Mutating an antibody Fv against the carbon storage regulator

The target is the carbon storage regulator of Gammaproteobacteria: MGFLILSRREGEGITLSLKADYPAEELIRQLREGGIRILVTDIIGNQARVGIEAPRGVLIVRDELKTAPKG

The starting Fv has a heavy chain (HC) and a light chain (LC), each numbered sequentially: VH: EVQLVQSGAEVKKPGASVKVSCKASGYLFKYYGIHWVRQAPGQGLEWIGGIDLVYGETKYRQKFQGRVTMTADTSTSTVYMELSSLRSEDTAVYYCARAYKVQPEDEYSIILDVWGQGTLVTVSS VL: DVQVTQSPSSLSASVGDRVTITCRSSQSIQNSYGVNSLSWYLHKPGKAPQLLIYEASNRASGVPDRFSGSGSGTDFTLTISSLQPEDFATYYCMQSYSGPLTFGQGTKVEIK

Predicted starting complex, target first:
């Protein structure tokens, strides 16, 4: 399991997907055991802090970063 | 309102230990980390280490490894930093800061968004 | 260890001036998603440090829009577009790309 916190404003999203080359059957087993937990950890002005706890086979990406050049 | 309130100033002799507390309020304590940063007189900021409260992991700067211990008490929303074998060069203001991780595993990607007021620790013979 | 170096170490400026502070890291601190793990802090004597900018260019909540951050990879800039009396402080950059977390040496901004 891994945990992270992201800041999101109104209209901003997060995409959860499978990590490349991760065994799908193992991910399904982990999801059945623990699931994915999403919670608001803080509200600061026009921003929400969104906590996400998910199996390590789940890729969690802020939507604006999906199209950004990777270095 | 998110606040970190630290324990009061300490005067210690060389060789002693000091334990500084950092009491958190106004947020979900167990989902954030607490990191410690110090500033010696006339110097800049120096990271000491931190504790991740989600999984209870600690990370210490190598120069402090073996002398520093960070612990948390979730029932009182308080983190402690204990520094042992004190030397005169450990004289500094010690800050705690709330930390959160914004990127996938194995990267630090840590933001220190709320800081405590600081605790002066003076080590004198 | 990743080192970050600030320039200048100090500067004198008048209220209303545009102030620019640079931070250079010893290696790229940009990850595979294009995120730069660089933050800027303001510190006044006797006060807690305050987060201004995170991920190189994002203002923290409550930080006035006269503060802006830019840069990528190894070269980063904090800009104060119109210096105010409350902005006299020491400014620090910090990289959090890899451990240990490291701060620049600081830039003291003084009133002229």
């Amino acid at each position: 399991m891994g945990f992270l916190i992201l800041s999101r404003r109104e209209g901003e999203g997060i995409t959860l997907s499978l990590k490349a080359d991760y065994p799908a059957e193992e991910l399904i087993r982990q999801l059945r055991e623990g699931g994915i937990r999403i919670l608001v950890t803080d509200i600061i002005g026009n921003q929400a802090r969104v906590g996400i706890e998910a199996p390590r086979g789940v890729l969690i990406v802020r939507d604006e970063l999906k199209t950004a050049p990777k270095g | 309102e998110v606040q970190l309130v630290q324990s009061g100033a300490e005067v210690k002799k060389p060789g002693a230990s000091v334990k500084v507390s950092c009491k958190a309020s106004g947020y979900l304590f167990k989902y954030y980390g607490i990191h410690w940063v110090r500033q010696a007189p006339g110097q800049g900021l120096e990271w000491i280490g931190g504790i991740d409260l989600v999984y209870g992991e600690t990370k210490y700067r190598q120069k402090f490894q073996g002398r520093v211990t960070m612990t948390a008490d979730t029932s009182t929303s308080t983190v402690y930093m204990e520094l042992s074998s004190l030397r005169s060069e450990d004289t500094a203001v010690y800050y705690c800061a709330r930390a959160y991780k914004v990127q996938p595993e194995d990267e630090y990607s840590i933001i220190l968004d709320v800081w405590g007021q600081g605790t002066l620790v003076t080590v004198s013979s | 260890d990743v080192q970050v170096t600030q320039s200048p170490s100090s500067l004198s400026a008048s209220v209303g001036d545009r102030v620019t502070i640079t931070c250079r890291s010893s290696q790229s601190i940009q990850n595979s998603y294009g995120v730069n793990s660089l933050s800027w802090y303001l510190h006044k004597p006797g006060k807690a440090p305050q987060l201004l900018i995170y991920e190189a260019s994002n203002r923290a909540s409550g930080v006035p829009d006269r503060f802006s951050g830019s840069g990528s990879g190894t070269d980063f800039t904090l800009t104060i577009s119109s210096l105010q009396p409350e902005d006299f402080a020491t400014y620090y950059c910090m990289q959090s790309y890899s451990g240990p977390l490291t701060f620049g040496q600081g830039t003291k901004v003084e009133i002229k």

Every structure and every effect on binding described here is computed, not measured.

The first candidate carries LC V35→I, and the prediction is that binding stays about the same. Valine and isoleucine at this CDR-L1 position both rest against target L65, so the extra carbon finds no new partner. The starting design remains the parent sequence, the running best on which each candidate is built and against which it is judged.

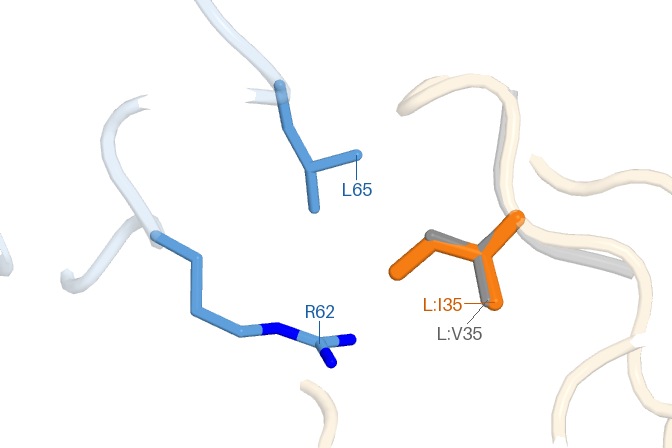
LC V35→I beside target R62 and L65, with the old side chain gray, the new one orange and the target's residues blue. The close-ups each come from a single predicted structure, whose polar contacts are dashed; a bond that most other predictions lack is treated as absent in the text.

The next change is LC G34→F, and the computed verdict is neutral for binding. This CDR-L1 glycine has no steady contact, whereas phenylalanine reaches target A68, P69 and K70. Meanwhile HC Y31 gains target T41 and LC Y33 loses target V61. Touching more of the target brings no clear benefit here, and the mutation is dropped.

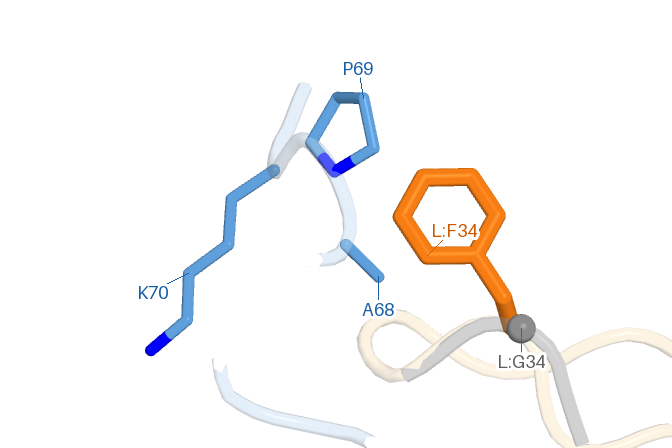
LC G34→F with target A68, P69 and K70.

In the HC Y32→S/Y100→W/E105→L/Y108→T candidate, the predicted interaction is weakened. In the parent sequence, HC Y32 in CDR-H1 and HC Y100 in CDR-H3 both lie against target I5 and hydrogen-bond to target T41 and R49, respectively. HC E105 forms a salt bridge with target K19, while HC Y108 has no steady partner. The candidate cannot be placed reliably on the target, so no single mutation can be blamed.

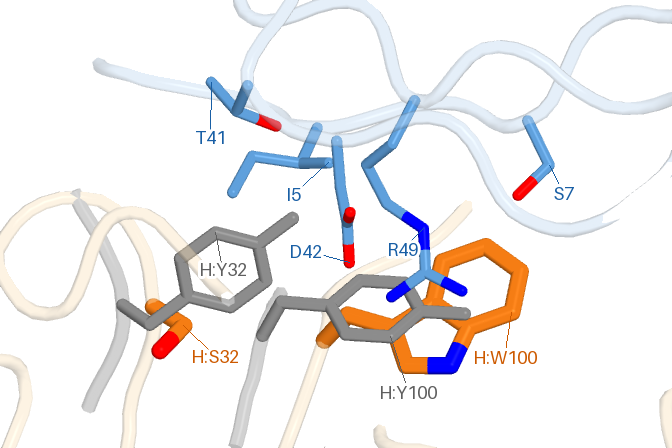
HC Y32→S/Y100→W with target I5, S7, T41, D42 and R49.

For HC E105→D, the predicted call is no real difference. Aspartate is a methylene shorter but keeps the salt bridge from CDR-H3 to target K19, suggesting that this pairing tolerates some change in reach. Glutamate stays.

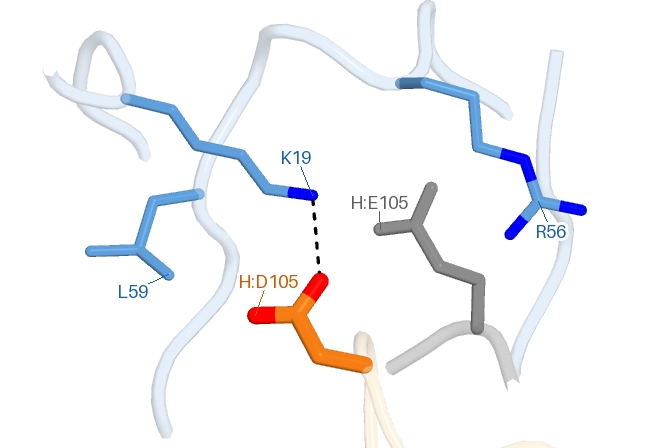
HC E105→D with target K19, R56 and L59.

Bearing HC L28→T/Y100→Q/Q103→W/D113→W, the antibody is expected to bind far less strongly. The mutations replace the CDR-H1 leucine lying on target T41 and, in CDR-H3, the ring on target I5 and R49 and the acid paired with that arginine. They also put a bulky tryptophan where HC Q103 only grazes the target. Any of these could matter, and the modelled complex is too uncertain to separate them.

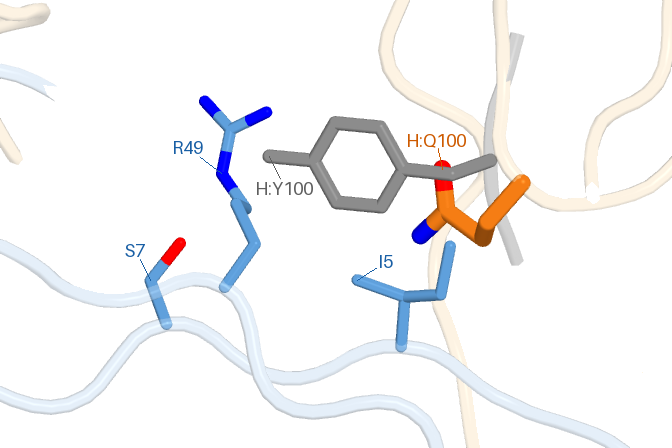
HC Y100→Q, laid onto the pose of the parent sequence, with target I5, S7 and R49.

The prediction for HC V102→N/Y108→D together with LC S32→N/R59→E is stronger binding. In CDR-H3, HC V102 only brushes the target, but asparagine hydrogen-bonds to the backbone of target S7, and its own backbone bonds to target R62. In CDR-L2, LC E59 turns a glancing contact into backbone hydrogen bonds with target R9 and Q47. Neither HC D108 nor LC N32 has a steady partner.

Elsewhere, LC S61 gains a bond to the backbone of target I44, while HC Y55 loses its packing on target F3 and its bond to target E53, and LC Y33 leaves target V61. The new polar contacts plausibly outweigh these losses, though the credit cannot be divided. All four mutations enter the parent sequence.

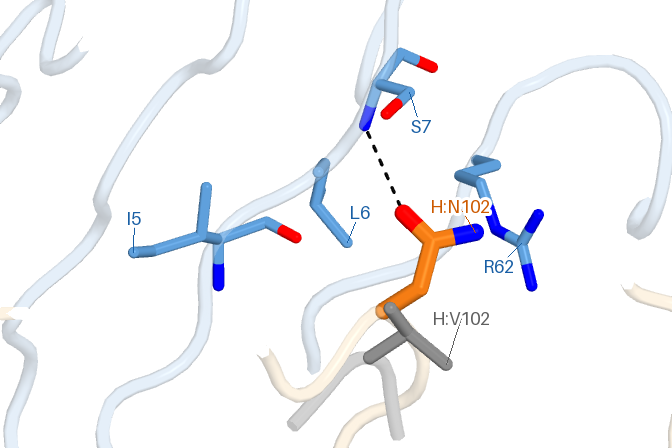
HC V102→N with target I5, L6, S7 and R62.

With HC Y32→S/P104→I/D108→T and LC V35→I, the computed verdict is strongly destabilizing for binding. No dependable arrangement of the complex emerges. In the parent sequence, HC P104 and D108 make little or no contact, and the LC mutation is neutral in the starting design. Suspicion therefore falls on the loss of HC Y32 from target I5 and T41, although this candidate does not isolate it.

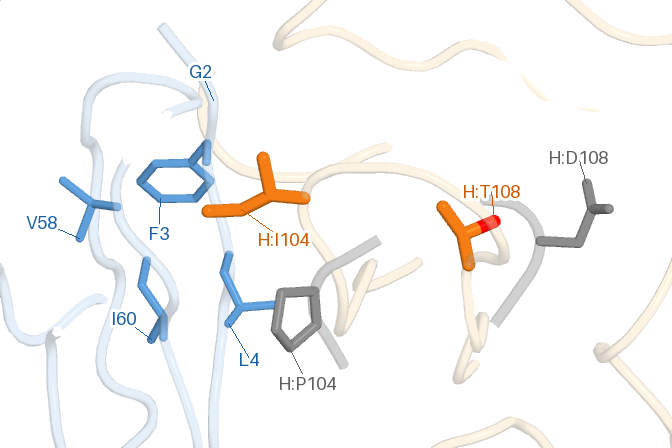
HC P104→I/D108→T with target G2, F3, L4, V58 and I60.

In the HC P104→F candidate, the modelled interaction is weakened. Proline only skims target L4 and I60, whereas phenylalanine settles against I60, so the contacts do not explain the loss. One possibility is that proline's restricted backbone helps to shape CDR-H3.

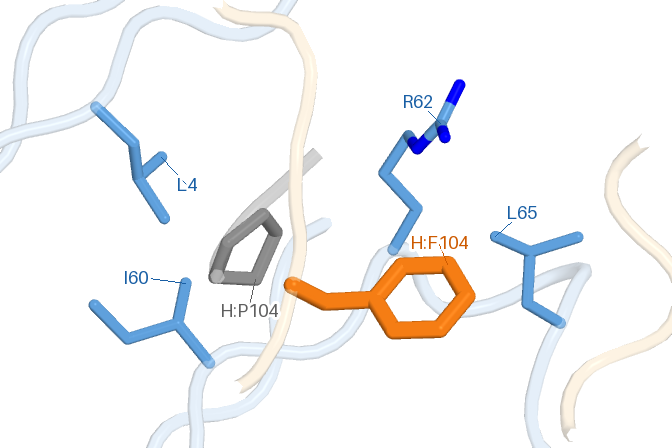
HC P104→F with target L4, I60, R62 and L65.

For HC Q103→V, the predicted call is better binding. Like glutamine, valine makes only slight contact with target L4, L6 and R62, but the neighbouring HC P104 now lies against target V61. The β-branched side chain may act indirectly, by favoring a suitable loop conformation. The mutation is carried forward.

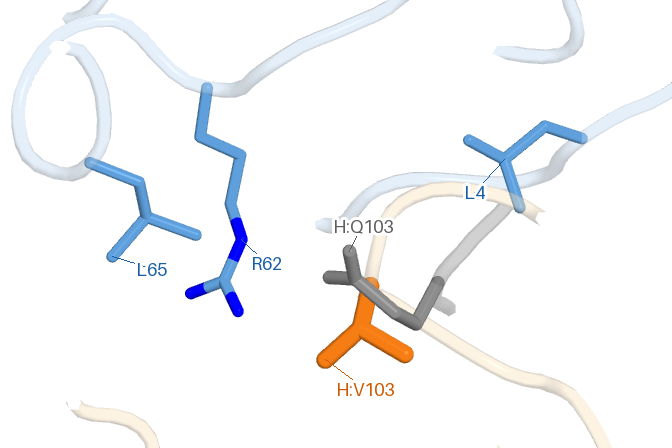
HC Q103→V with target L4, R62 and L65.

Bearing HC G26→T, the antibody is predicted to bind far more strongly. Neither residue at this CDR-H1 position makes steady contact with the target, and HC P104 loses its packing on target V61. The contacts leave the gain unexplained, though replacing a flexible glycine might steady the loop that carries HC L28, Y31 and Y32. This candidate becomes the parent sequence.

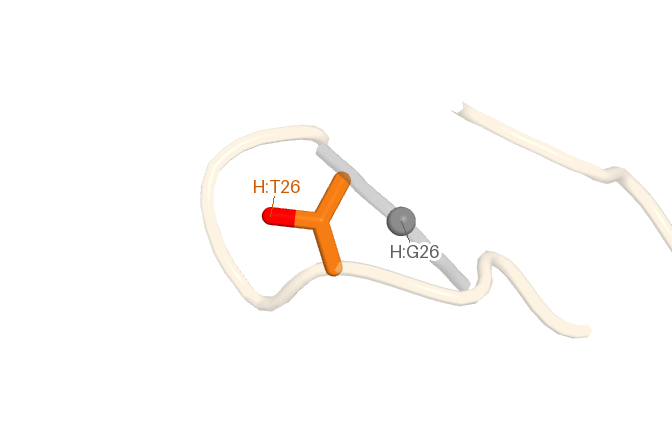
HC G26→T, with no target residue near enough to be drawn.

The prediction for HC L28→Q/Y31→V/R98→N with LC S61→W is much weaker binding. HC Q28 lacks the leucine's contact with target T41. HC V31 gives up the tyrosine's packing on target F3, L39 and T41 and its hydrogen bond to target R37, and HC N98 forfeits a salt bridge from CDR-H3 to target D42. The unchanged HC Y32 also lets go of target T41 and R49. In CDR-L2, LC W61 covers target I44, G45 and N46 but lacks the serine's hydrogen bond. The losses are too widespread to assign to one mutation.

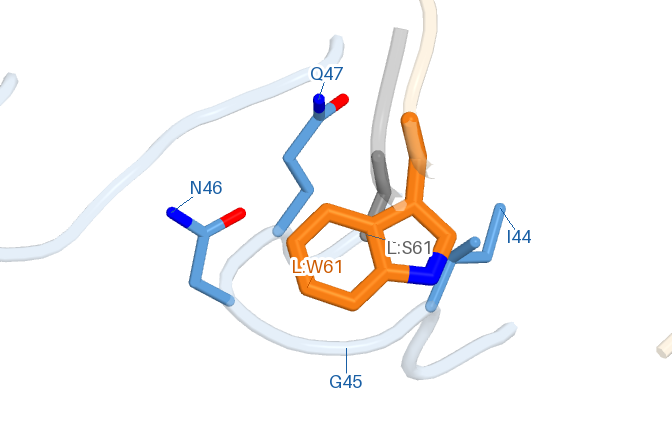
LC S61→W with target I44, G45, N46 and Q47.

The next change is HC Y32→W, and the computed verdict is strongly destabilizing for binding. Tryptophan still lies on target I5 and R49, but neither touches nor hydrogen-bonds to target T41. Gains elsewhere, including bonds from HC Y100 to target S7 and from LC Y54 to target Q47, do not compensate. An aromatic ring alone is apparently not enough.

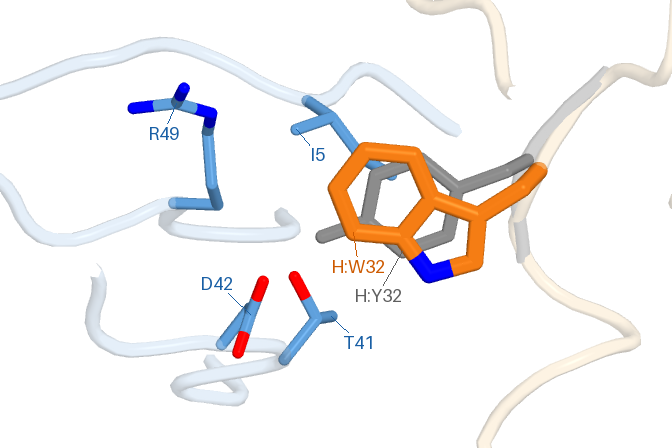
HC Y32→W with target I5, T41, D42 and R49.

In the HC Y55→N candidate, the predicted interaction is essentially preserved. The CDR-H2 tyrosine hydrogen-bonds to the backbone of target F3, while asparagine has no lasting contact, so that bond seems to contribute little. The parent sequence keeps its tyrosine.

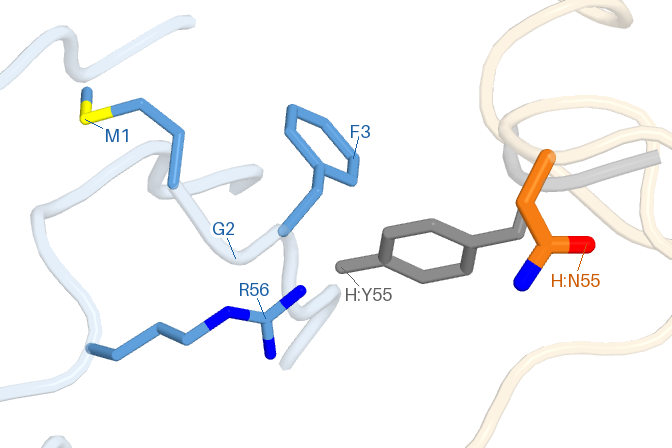
HC Y55→N with target M1, G2, F3 and R56.

For HC N102→R, the predicted call is far worse binding. The asparagine is closely fitted: it pairs backbone to backbone with target I5, bonds to the backbone of target S7, and both touches and bonds to target R62. The arginine candidate yields no trustworthy placement. A long, positive side chain probably suits neither this close approach nor the charge of target R62.

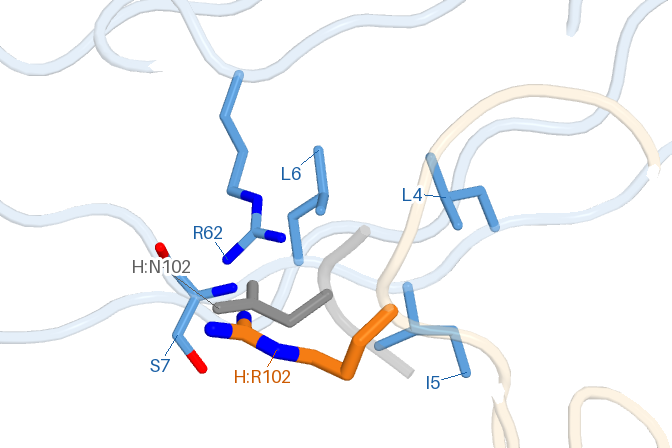
HC N102→R with target L4, I5, L6, S7 and R62.

Bearing LC E55→I, the antibody is expected to bind far less strongly. The CDR-L2 glutamate forms a salt bridge with target R62, whereas isoleucine merely rests against it. Several HC contacts also shift, with both gains and losses. The likely lesson is that nonpolar contact cannot replace a countercharge for this arginine.

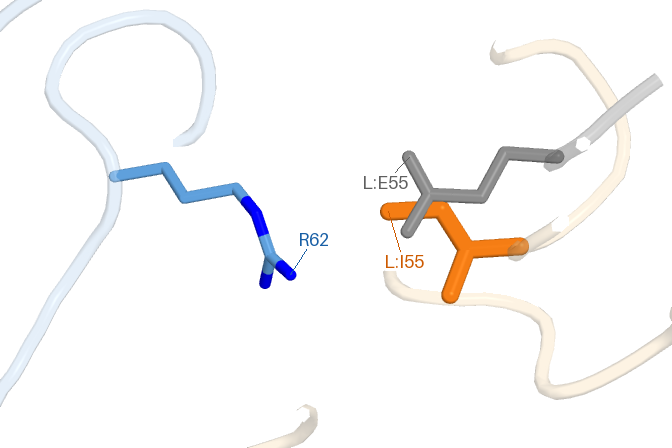
LC E55→I with target R62.

The prediction is that HC D113→T greatly weakens binding. Threonine still touches target R49, but the salt bridge is gone, and a new bond from HC Y100 to target S7 does not make up for it. Because the positive HC R98 also lies near target R49, the aspartate may be needed to ease their repulsion.

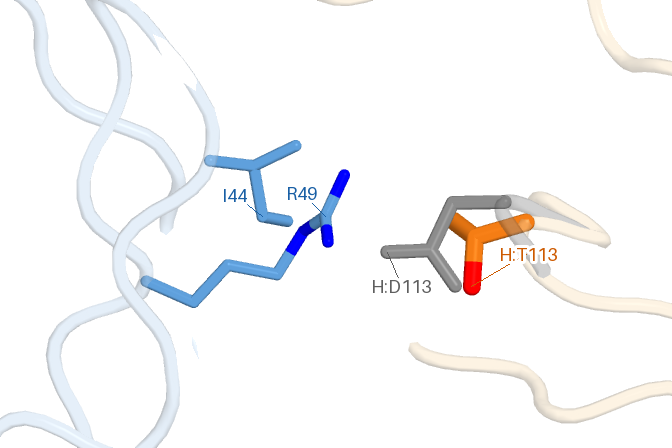
HC D113→T with target I44 and R49.

For HC Y32→S alone, the computed verdict is strongly destabilizing for binding. Serine scarcely reaches target I5 and loses target T41 and R49. HC Y31 picks up contact with target I5, but HC N102 loses its backbone pairing there. Since a small hydroxyl residue and a larger aromatic both fail, this position seems to need tyrosine's combination of ring, reach and hydrogen bonding.

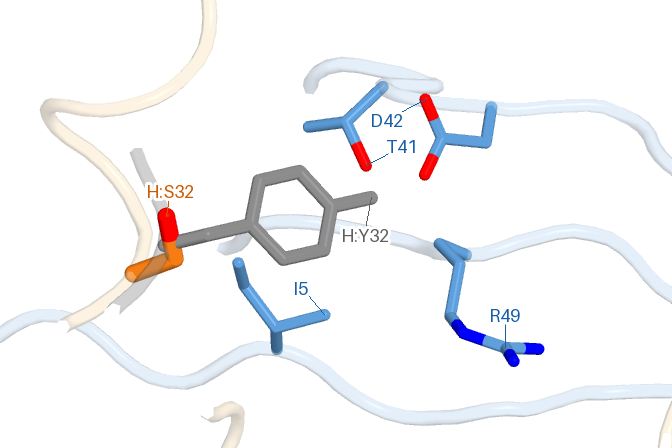
HC Y32→S with target I5, T41, D42 and R49.

In the candidate with HC L28→I/Y31→G and LC Y33→R/E59→D, the modelled interaction is greatly weakened. LC R33 keeps the tyrosine's contact with target L65 and adds a bond to its backbone, and LC D59 retains the backbone bonds to target R9 and Q47. However, HC I28 loses target T41, and HC G31 only brushes target F3 and I5. HC F29 takes up contact with target I5, L39 and T41, while HC Y32, Y55 and Y100 each lose contacts. Disruption of CDR-H1 is the likeliest cause, though it is not isolated.

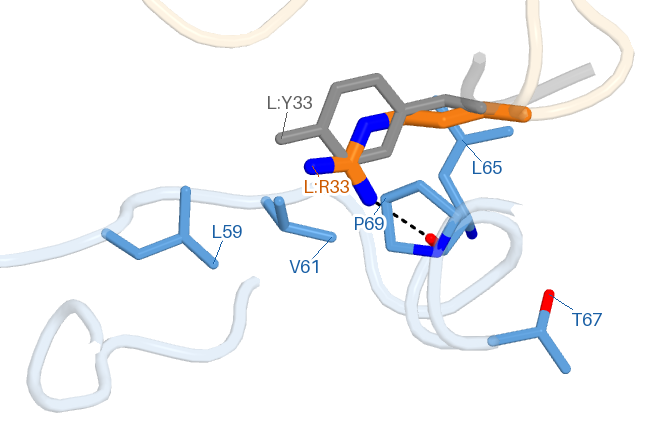
LC Y33→R with target L59, V61, L65, T67 and P69.

The best design carries HC G26→T/V102→N/Q103→V/Y108→D and LC S32→N/R59→E. It has a confidently modelled interface and is predicted to bind far better than the start: VH: EVQLVQSGAEVKKPGASVKVSCKASTYLFKYYGIHWVRQAPGQGLEWIGGIDLVYGETKYRQKFQGRVTMTADTSTSTVYMELSSLRSEDTAVYYCARAYKNVPEDEDSIILDVWGQGTLVTVSS VL: DVQVTQSPSSLSASVGDRVTITCRSSQSIQNNYGVNSLSWYLHKPGKAPQLLIYEASNEASGVPDRFSGSGSGTDFTLTISSLQPEDFATYYCMQSYSGPLTFGQGTKVEIK

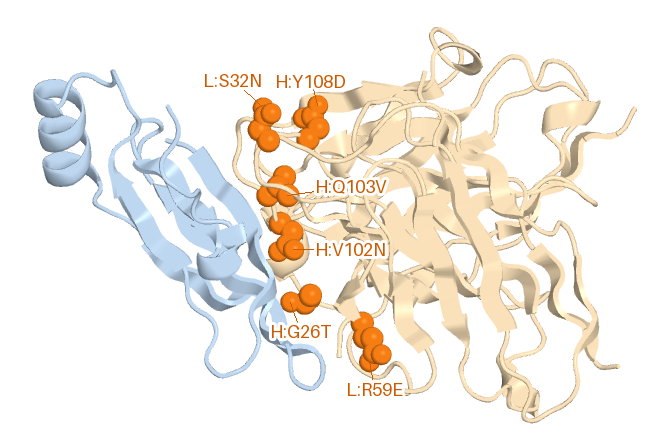
The whole final complex, with the target pale blue, the antibody pale orange and the side chains that differ from the start as orange spheres.

The predictions favor a binder that lays tyrosines across the target's strands and meets its arginines with acids. The clearest requirements are tyrosine at HC 32, against target I5, T41 and R49, and acids at HC 113 and LC 55, facing target R49 and R62. HC L28, Y31, R98 and Y100 also appear to carry the interface, although the evidence comes only from combined mutations. In CDR-H3, the favored run is a compact, hydrogen-bonding asparagine at HC 102, followed by valine and proline. Threonine is strongly favored over glycine at HC 26, despite having no steady contact.

There is some latitude at HC 55 and 105 and at LC 34 and 35. The predictions argue against trading the salt bridges to target R49 and R62 for uncharged contact, placing arginine at HC 102 or phenylalanine at HC 104, and making HC Y32 either smaller or larger.